The target was a Thermoflexus protein described as the cytotoxic translational repressor of a toxin-antitoxin stability system. The site of interest combined its N-terminal strand with neighbouring helices, a surface of nonpolar side chains interspersed with arginines and glutamates.

Target sequence: MLTIRFSRKALKDLERLPTKHRQQILEHIALLAEEANPRLTKIRHDRGLLLSHRAGEYRLYVQRGRGLLQILGIRKRNDAYR

The binder was a nanobody of 121 residues, numbered here sequentially rather than by an antibody convention.

Starting sequence: EVQLVESGGGLVQAGGSLRLSCAASGRTDNTQEMGWFRQAPGKERTFVARIFLGIGDAYYADSVKGRFTISRDNAKNTVYLQMNSLKPEDTAIYYCAASVNVTFRDRFDYWGQGTQVTVSS

Modelled complex:
């Protein structure tokens, strides 16, 4: 199980969401920290591996390493392009 | 490596109020959630309330909604449980709990020793 950390940006992103969606996202993050092989999509590697994870209506932007799962941002999904 | 110390328990008449405190010490910078559980005589420990320390979102058991309020003071590493409109069935030992992750439901890593709350008719 990975230790979860939130960036300041990720906390601000959470605060902007409806309370119901915040609870759902926190549950997704808890499950993601426990999964052995989570579904993560590689996005960027210039500052280390940046990954994304689909969480309902939202996409989580995360980094993993050395037992940590860092939550860097949360954005609403736009399924029309993805 | 988080230590939790509860205070504020006691004897109160039905309809009365109490405020519990839980002070956390040690490696508190890793703590994501804190909460309260209770155990009545002869019963299993049950969930009362929890709070996500990052933004202060609170969650409650149905039996206490509208009567109990959990709050936090991150500067003091302390959470509070304001208990109003107390009933005899609220009589229990109240335990503070803390988790280093967002909980998968009600799993908590650290526990206090508990404080007795007795509500008399």

Nothing was measured in a laboratory: every structure and every outcome was a computed prediction. Each variant was made from the best design so far, the incumbent, and compared with it. The first incumbent, the starting nanobody, could not be placed on the target with confidence.

The first variant, Q32R in CDR1 with D57W in CDR2, was a poorer predicted binder. It added a positive charge to one loop and exchanged a carboxylate for a bulky indole in the other. Neither design had a dependable binding mode, so contacts could not explain the decline.

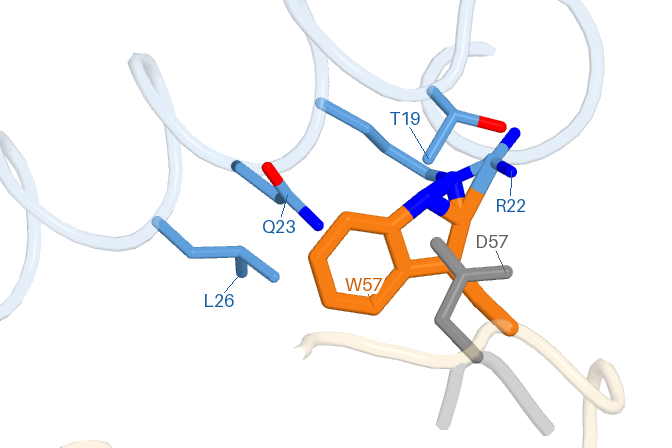
D57W near target Arg22, Gln23 and Leu26, with the old side chain in gray, the new one in orange and target residues in blue. Here and below, any dashes link polar atoms that lie close in one sampled model; the text goes by what most predictions agree on, which may be fewer bonds.

F52Y with Y59F ranked lower than the starting design. These CDR2 edits added a hydroxyl to one aromatic ring and removed it from another, and the nanobody's placement remained uncertain.

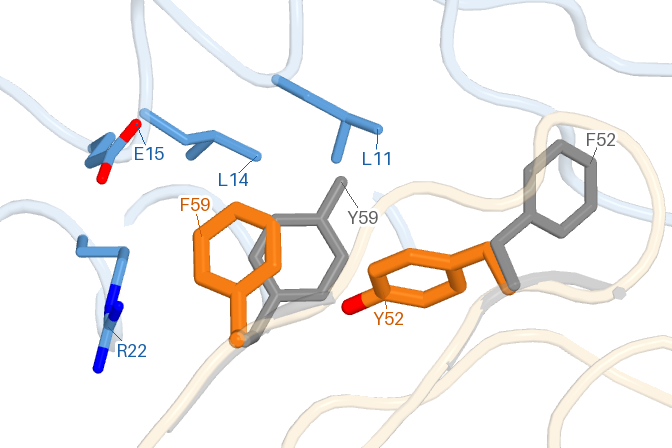
F52Y and Y59F with target Leu11, Leu14, Glu15 and Arg22, the old binder superimposed on the new pose.

Predicted affinity was lower with F52N, I55V and V100I. CDR2 lost an aromatic ring and some aliphatic bulk while CDR3 gained a little, but no reliable complex emerged to show which change mattered.

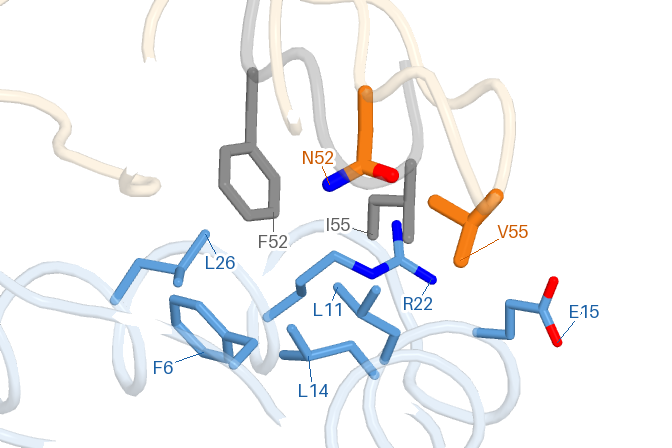
I55V and F52N beside target Phe6, Leu11, Leu14 and Leu26.

The combination of R50S, F52R and F104I was predicted to be damaging. It effectively moved a positive charge along CDR2 and removed two aromatic rings, without settling the nanobody anywhere.

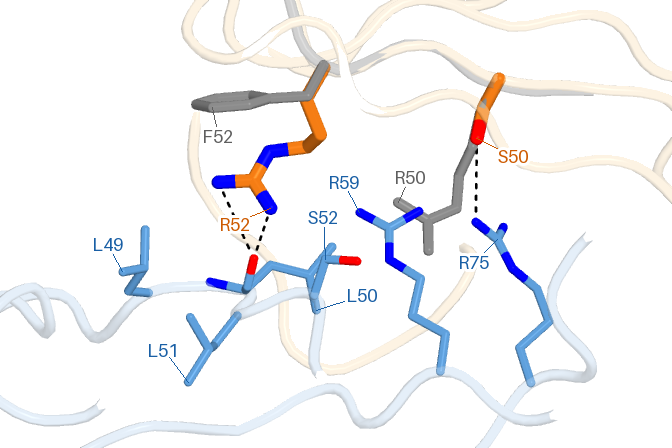
F52R and R50S with target Leu49, Leu50, Arg59 and Arg75, the old binder overlaid on the new pose.

G54K, I55Y and F104L made a poorer predicted binder. A long cationic side chain and a phenol now stood side by side in CDR2, although the model was too uncertain to assign them partners.

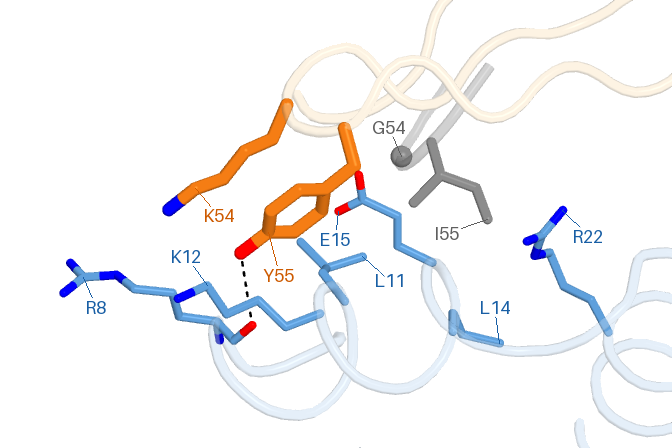
I55Y and G54K near target Arg8, Leu11, Lys12 and Glu15.

With R50D and F104Y, the design ranked lower. Reversing a CDR2 charge and adding a hydroxyl in CDR3 left the binding mode unresolved.

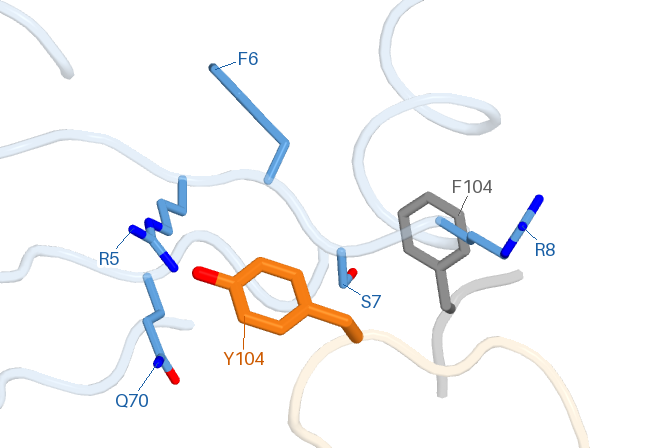
F104Y with target Arg5, Phe6, Ser7 and Arg8, the old binder superimposed on the new pose.

Pairing F52W with Y59S lowered predicted affinity. One CDR2 aromatic grew and the other gave way to a small polar side chain, again with no trustworthy contacts to interpret.

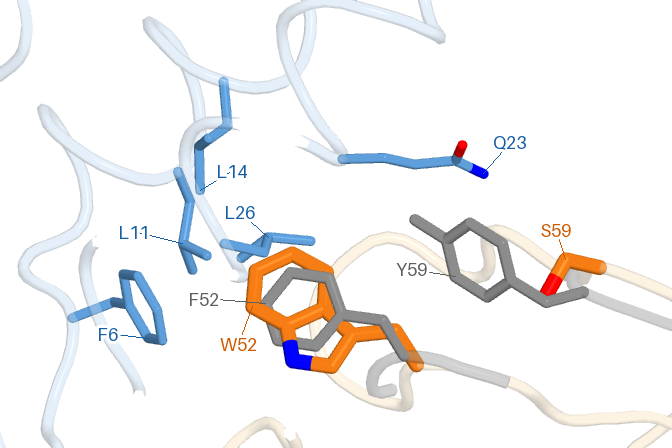
F52W and Y59S beside target Phe6, Leu11, Gln23 and Leu26.

D57T with V100I was predicted to be damaging. The edits removed a negative charge from CDR2 and enlarged a branched side chain in CDR3. The complex stayed too ill-defined to suggest a cause.

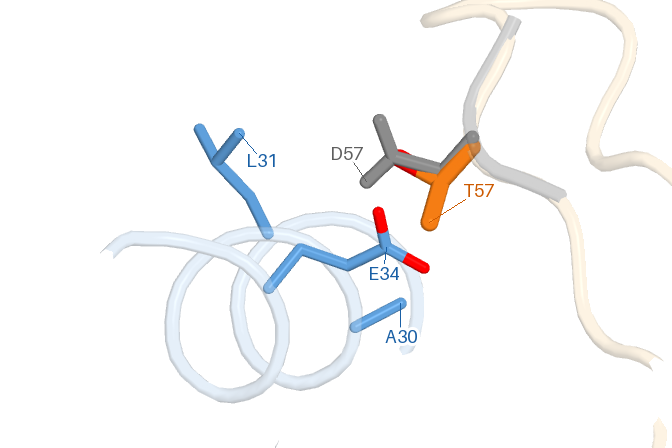
D57T with target Ala30, Leu31 and Glu34, the old binder overlaid on the new pose.

The variant carrying V102P and F104L ranked lower. Proline restricted the CDR3 backbone and leucine replaced a flat ring, but no convincing placement followed. The starting design remained the incumbent.

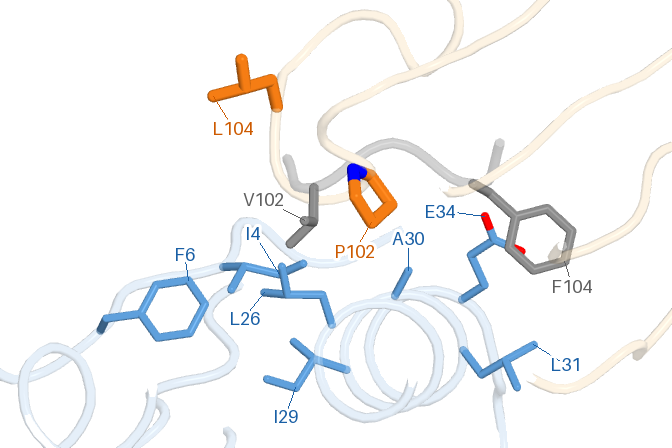
V102P and F104L near target Ile4, Phe6, Leu26 and Leu31.

G54P, V100Y and F104V together gave a better predicted binder, which became the incumbent. The nanobody, previously unplaced, now had a defined position. Its Pro54 in CDR2 rested against target Leu11, while in CDR3 Val104 met target Leu31 and Tyr100 only grazed target Ile4. Proline offers a nonpolar ring and far less backbone freedom than glycine, so it may have both steadied the loop and complemented the leucine. Valine likewise suited an aliphatic neighbour. Because the edits arrived together, however, none could be credited individually.

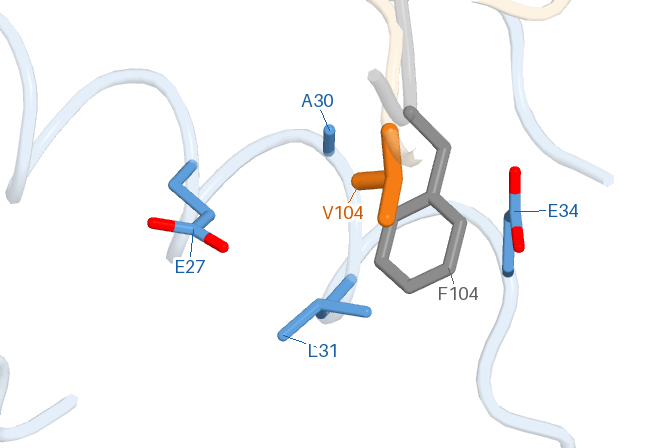
F104V beside target Glu27, Ala30, Leu31 and Glu34.

D29S, N30D and T103S were predicted to be tolerated, ranking about level with the incumbent, and were not retained. In CDR1, the hydrogen bond from Asn30 to target Arg5 became a salt bridge from Asp30, while position 29 had no lasting contact in either form. In CDR3, Ser103 lost the marginal touch that threonine had made with target Ala30. The new charge pair either added little or was offset by the accompanying edits.

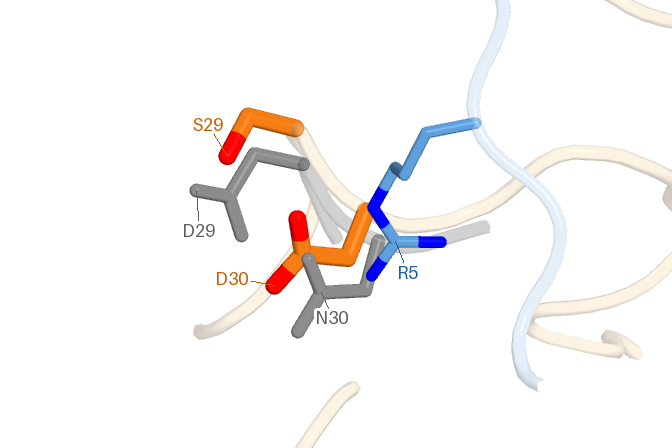
N30D and D29S near target Arg5.

The modelled interface deteriorated with N101G and T103S. In the incumbent, Asn101 of CDR3 had hydrogen-bonded to the backbone of target Leu2 and Ile4 and lain against Thr3 and Ile4. The variant could no longer be placed reliably. An asparagine amide can both donate and accept hydrogen bonds, which suits an exposed strand, whereas glycine has no side chain and loosens a loop. As T103S had been tolerated in other company, N101G was the likelier cause, though it was not tested alone.

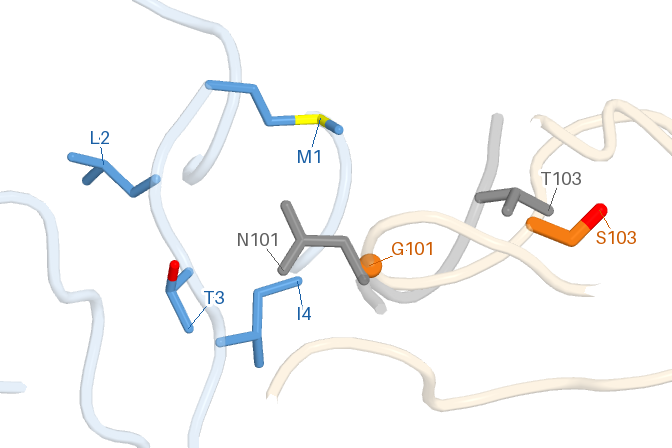
N101G and T103S with target Met1, Leu2, Thr3 and Ile4.

Predicted affinity was far lower after N30Y, I55G and N101A. Each edit replaced a contacting residue: Asn30 had hydrogen-bonded to target Arg5, Ile55 had nestled against target Leu11, Leu14 and Glu15, and Asn101 had held the target's N-terminal backbone. No dependable binding mode survived. Disturbing all three loops at once probably removed too much support, but their shares could not be separated.

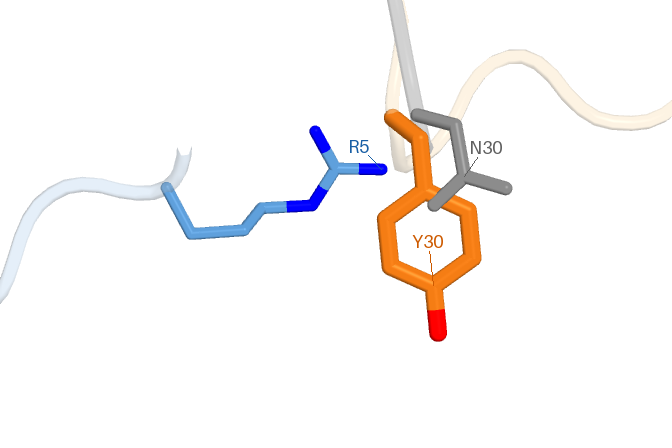
N30Y near target Arg5, the variant superimposed on the earlier design's pose.

N30D with Q32N produced a far better predicted binder, and both CDR1 edits were carried forward. Asp30 replaced the hydrogen bond to target Arg5 with a salt bridge and also leaned on target Thr3. Where Gln32 had only brushed target Ile4, Arg5 and Phe6, Asn32, shorter by one methylene, hydrogen-bonded to the Ile4 backbone.

Unedited residues adjusted too. Binder Arg27 gained a hydrogen bond to target Thr3. Binder Asn101 gave up its backbone hydrogen bonds and its packing against target Ile4, and came to lie against target Met1 and Ala30, so those earlier bonds were evidently dispensable in this arrangement. Since the Asp30 salt bridge had already appeared without a net gain, the shorter amide at position 32, or its cooperation with Asp30, plausibly helped CDR1 fit the strand.

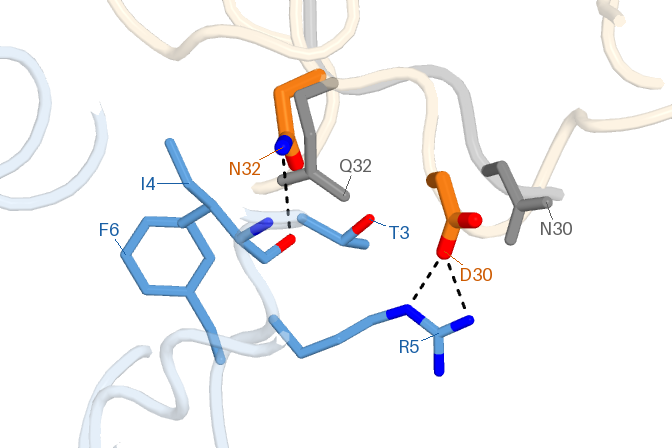
N30D and Q32N beside target Thr3, Ile4, Arg5 and Phe6.

P54A with Y100K ranked lower than this new incumbent. Pro54 had by now contacted both Phe6 and Leu11 of the target, whereas the smaller alanine reached only Leu11. Lys100, like the tyrosine before it, merely skimmed target Met1 and Ile4. Farther away, binder Arg27 and Asp30 both lost their hold on target Thr3. The pattern suggested that the proline ring helped seat the nanobody, although the added charge at position 100 might also have contributed.

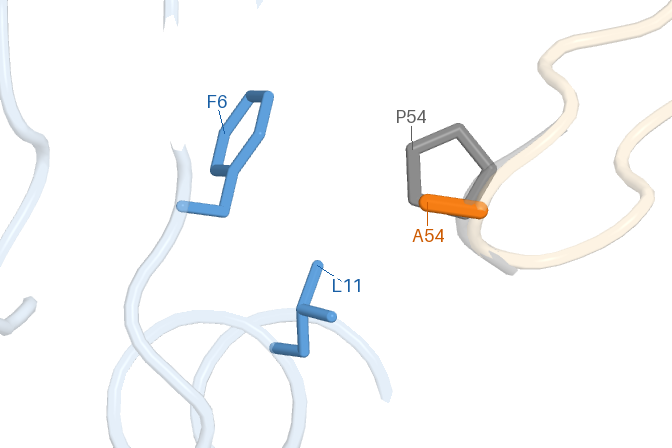
P54A with target Phe6 and Leu11.

Together, P54D and D57G were predicted to be severely damaging. Pro54 had covered target Phe6 and Leu11, and Asp57 had formed a salt bridge with target Arg22. With both replaced, the nanobody had no credible position. A carboxylate is costly to bury against hydrocarbon, and glycine cannot supply a countercharge to arginine. CDR2 kept its net charge, but apparently carried it in a much less suitable place.

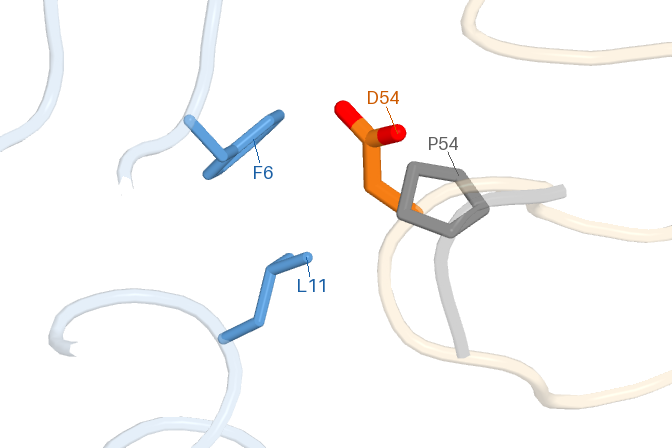
P54D near target Phe6 and Leu11, the variant overlaid on the earlier design's pose.

I55P, D57L and Y100L yielded a much poorer predicted binder. The incumbent had set Ile55 against target Leu14 and Glu15 and paired Asp57 with target Arg22, while Tyr100 lay at the fringe of the interface. The variant's contacts could not be assigned with confidence. Leucine could not reproduce the salt bridge, and a second proline directly after Pro54 may have distorted CDR2, but neither explanation was tested separately.

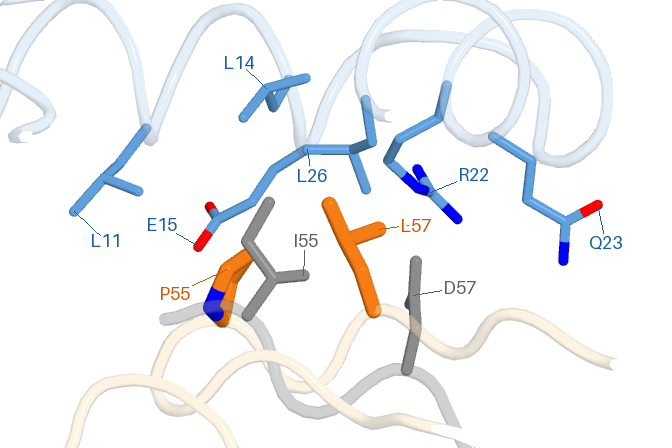
I55P and D57L with target Leu11, Leu14, Glu15 and Arg22, the variant superimposed on the earlier design's pose.

The modelled interface improved with E33L and T103S, and both edits were kept. Position 33 in CDR1 made no persistent target contact as either glutamate or leucine, and Ser103 lay against target Leu26 and Glu27 as threonine had. The only added contact was packing between binder Asp57 and its salt-bridge partner, target Arg22. Removing a charge near the binding loops may have helped indirectly, but the contacts did not clearly explain the gain.

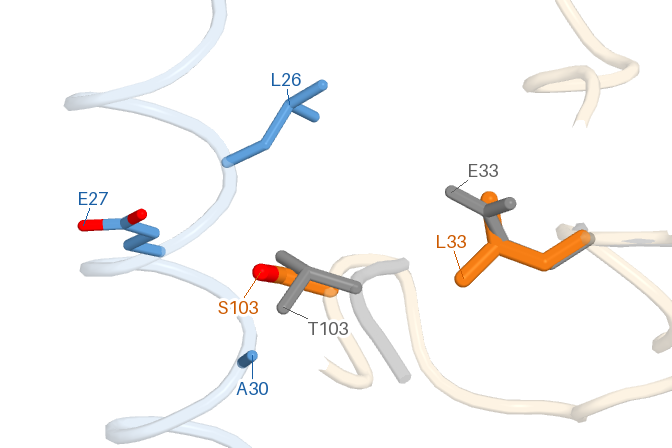
T103S and E33L near target Leu26, Glu27 and Ala30.

That variant was the best design overall. Carrying N30D, Q32N, E33L, G54P, V100Y, T103S and F104V, it ranked far higher than the starting nanobody, although its predicted interface was only moderately confident.

Final sequence: EVQLVESGGGLVQAGGSLRLSCAASGRTDDTNLMGWFRQAPGKERTFVARIFLPIGDAYYADSVKGRFTISRDNAKNTVYLQMNSLKPEDTAIYYCAASYNVSVRDRFDYWGQGTQVTVSS

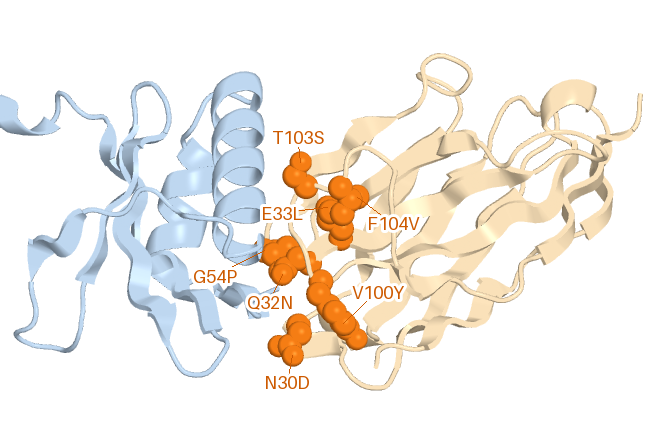
The whole final complex, with the target in pale blue, the binder in pale orange and side chains that differ from the start as orange spheres.

The predictions favored a binder that covered the nonpolar surface between the target's strand and helices and met the surrounding charges with opposite ones. At the centre, binder Val102 contacted target Ile4, Phe6, Leu26, Ile29 and Ala30, and the aromatic Phe52 lay against target Phe6 and Leu26. Beside them, a compact proline at position 54 met target Leu11, and a branched hydrophobe, Ile55, reached target Leu11, Glu15 and Arg22.

Along the strand, the favored side chains were polar: Arg27 hydrogen-bonding to target Thr3, the acidic Asp30 pairing with target Arg5, and the short amide Asn32 bonding to the target's Ile4 backbone. On the helical side, binder Asp57 and Arg105 formed salt bridges with target Arg22 and Glu27, respectively. Binder Asn101 hydrogen-bonded to target Glu34, and the small Ser103 fitted against target Leu26 and Glu27. Leu33, Tyr100 and Val104 arrived in improved variants but were not among the final interface's main contacts, so their roles remained uncertain.

The predictions disfavored variants that shrank or charged Pro54, replaced Phe52 or Ile55, removed the acid at position 57, or cut Asn101 down to glycine or alanine. All of these changes came with other edits, some before any binding mode was defined, so they were best read as cautions rather than isolated effects.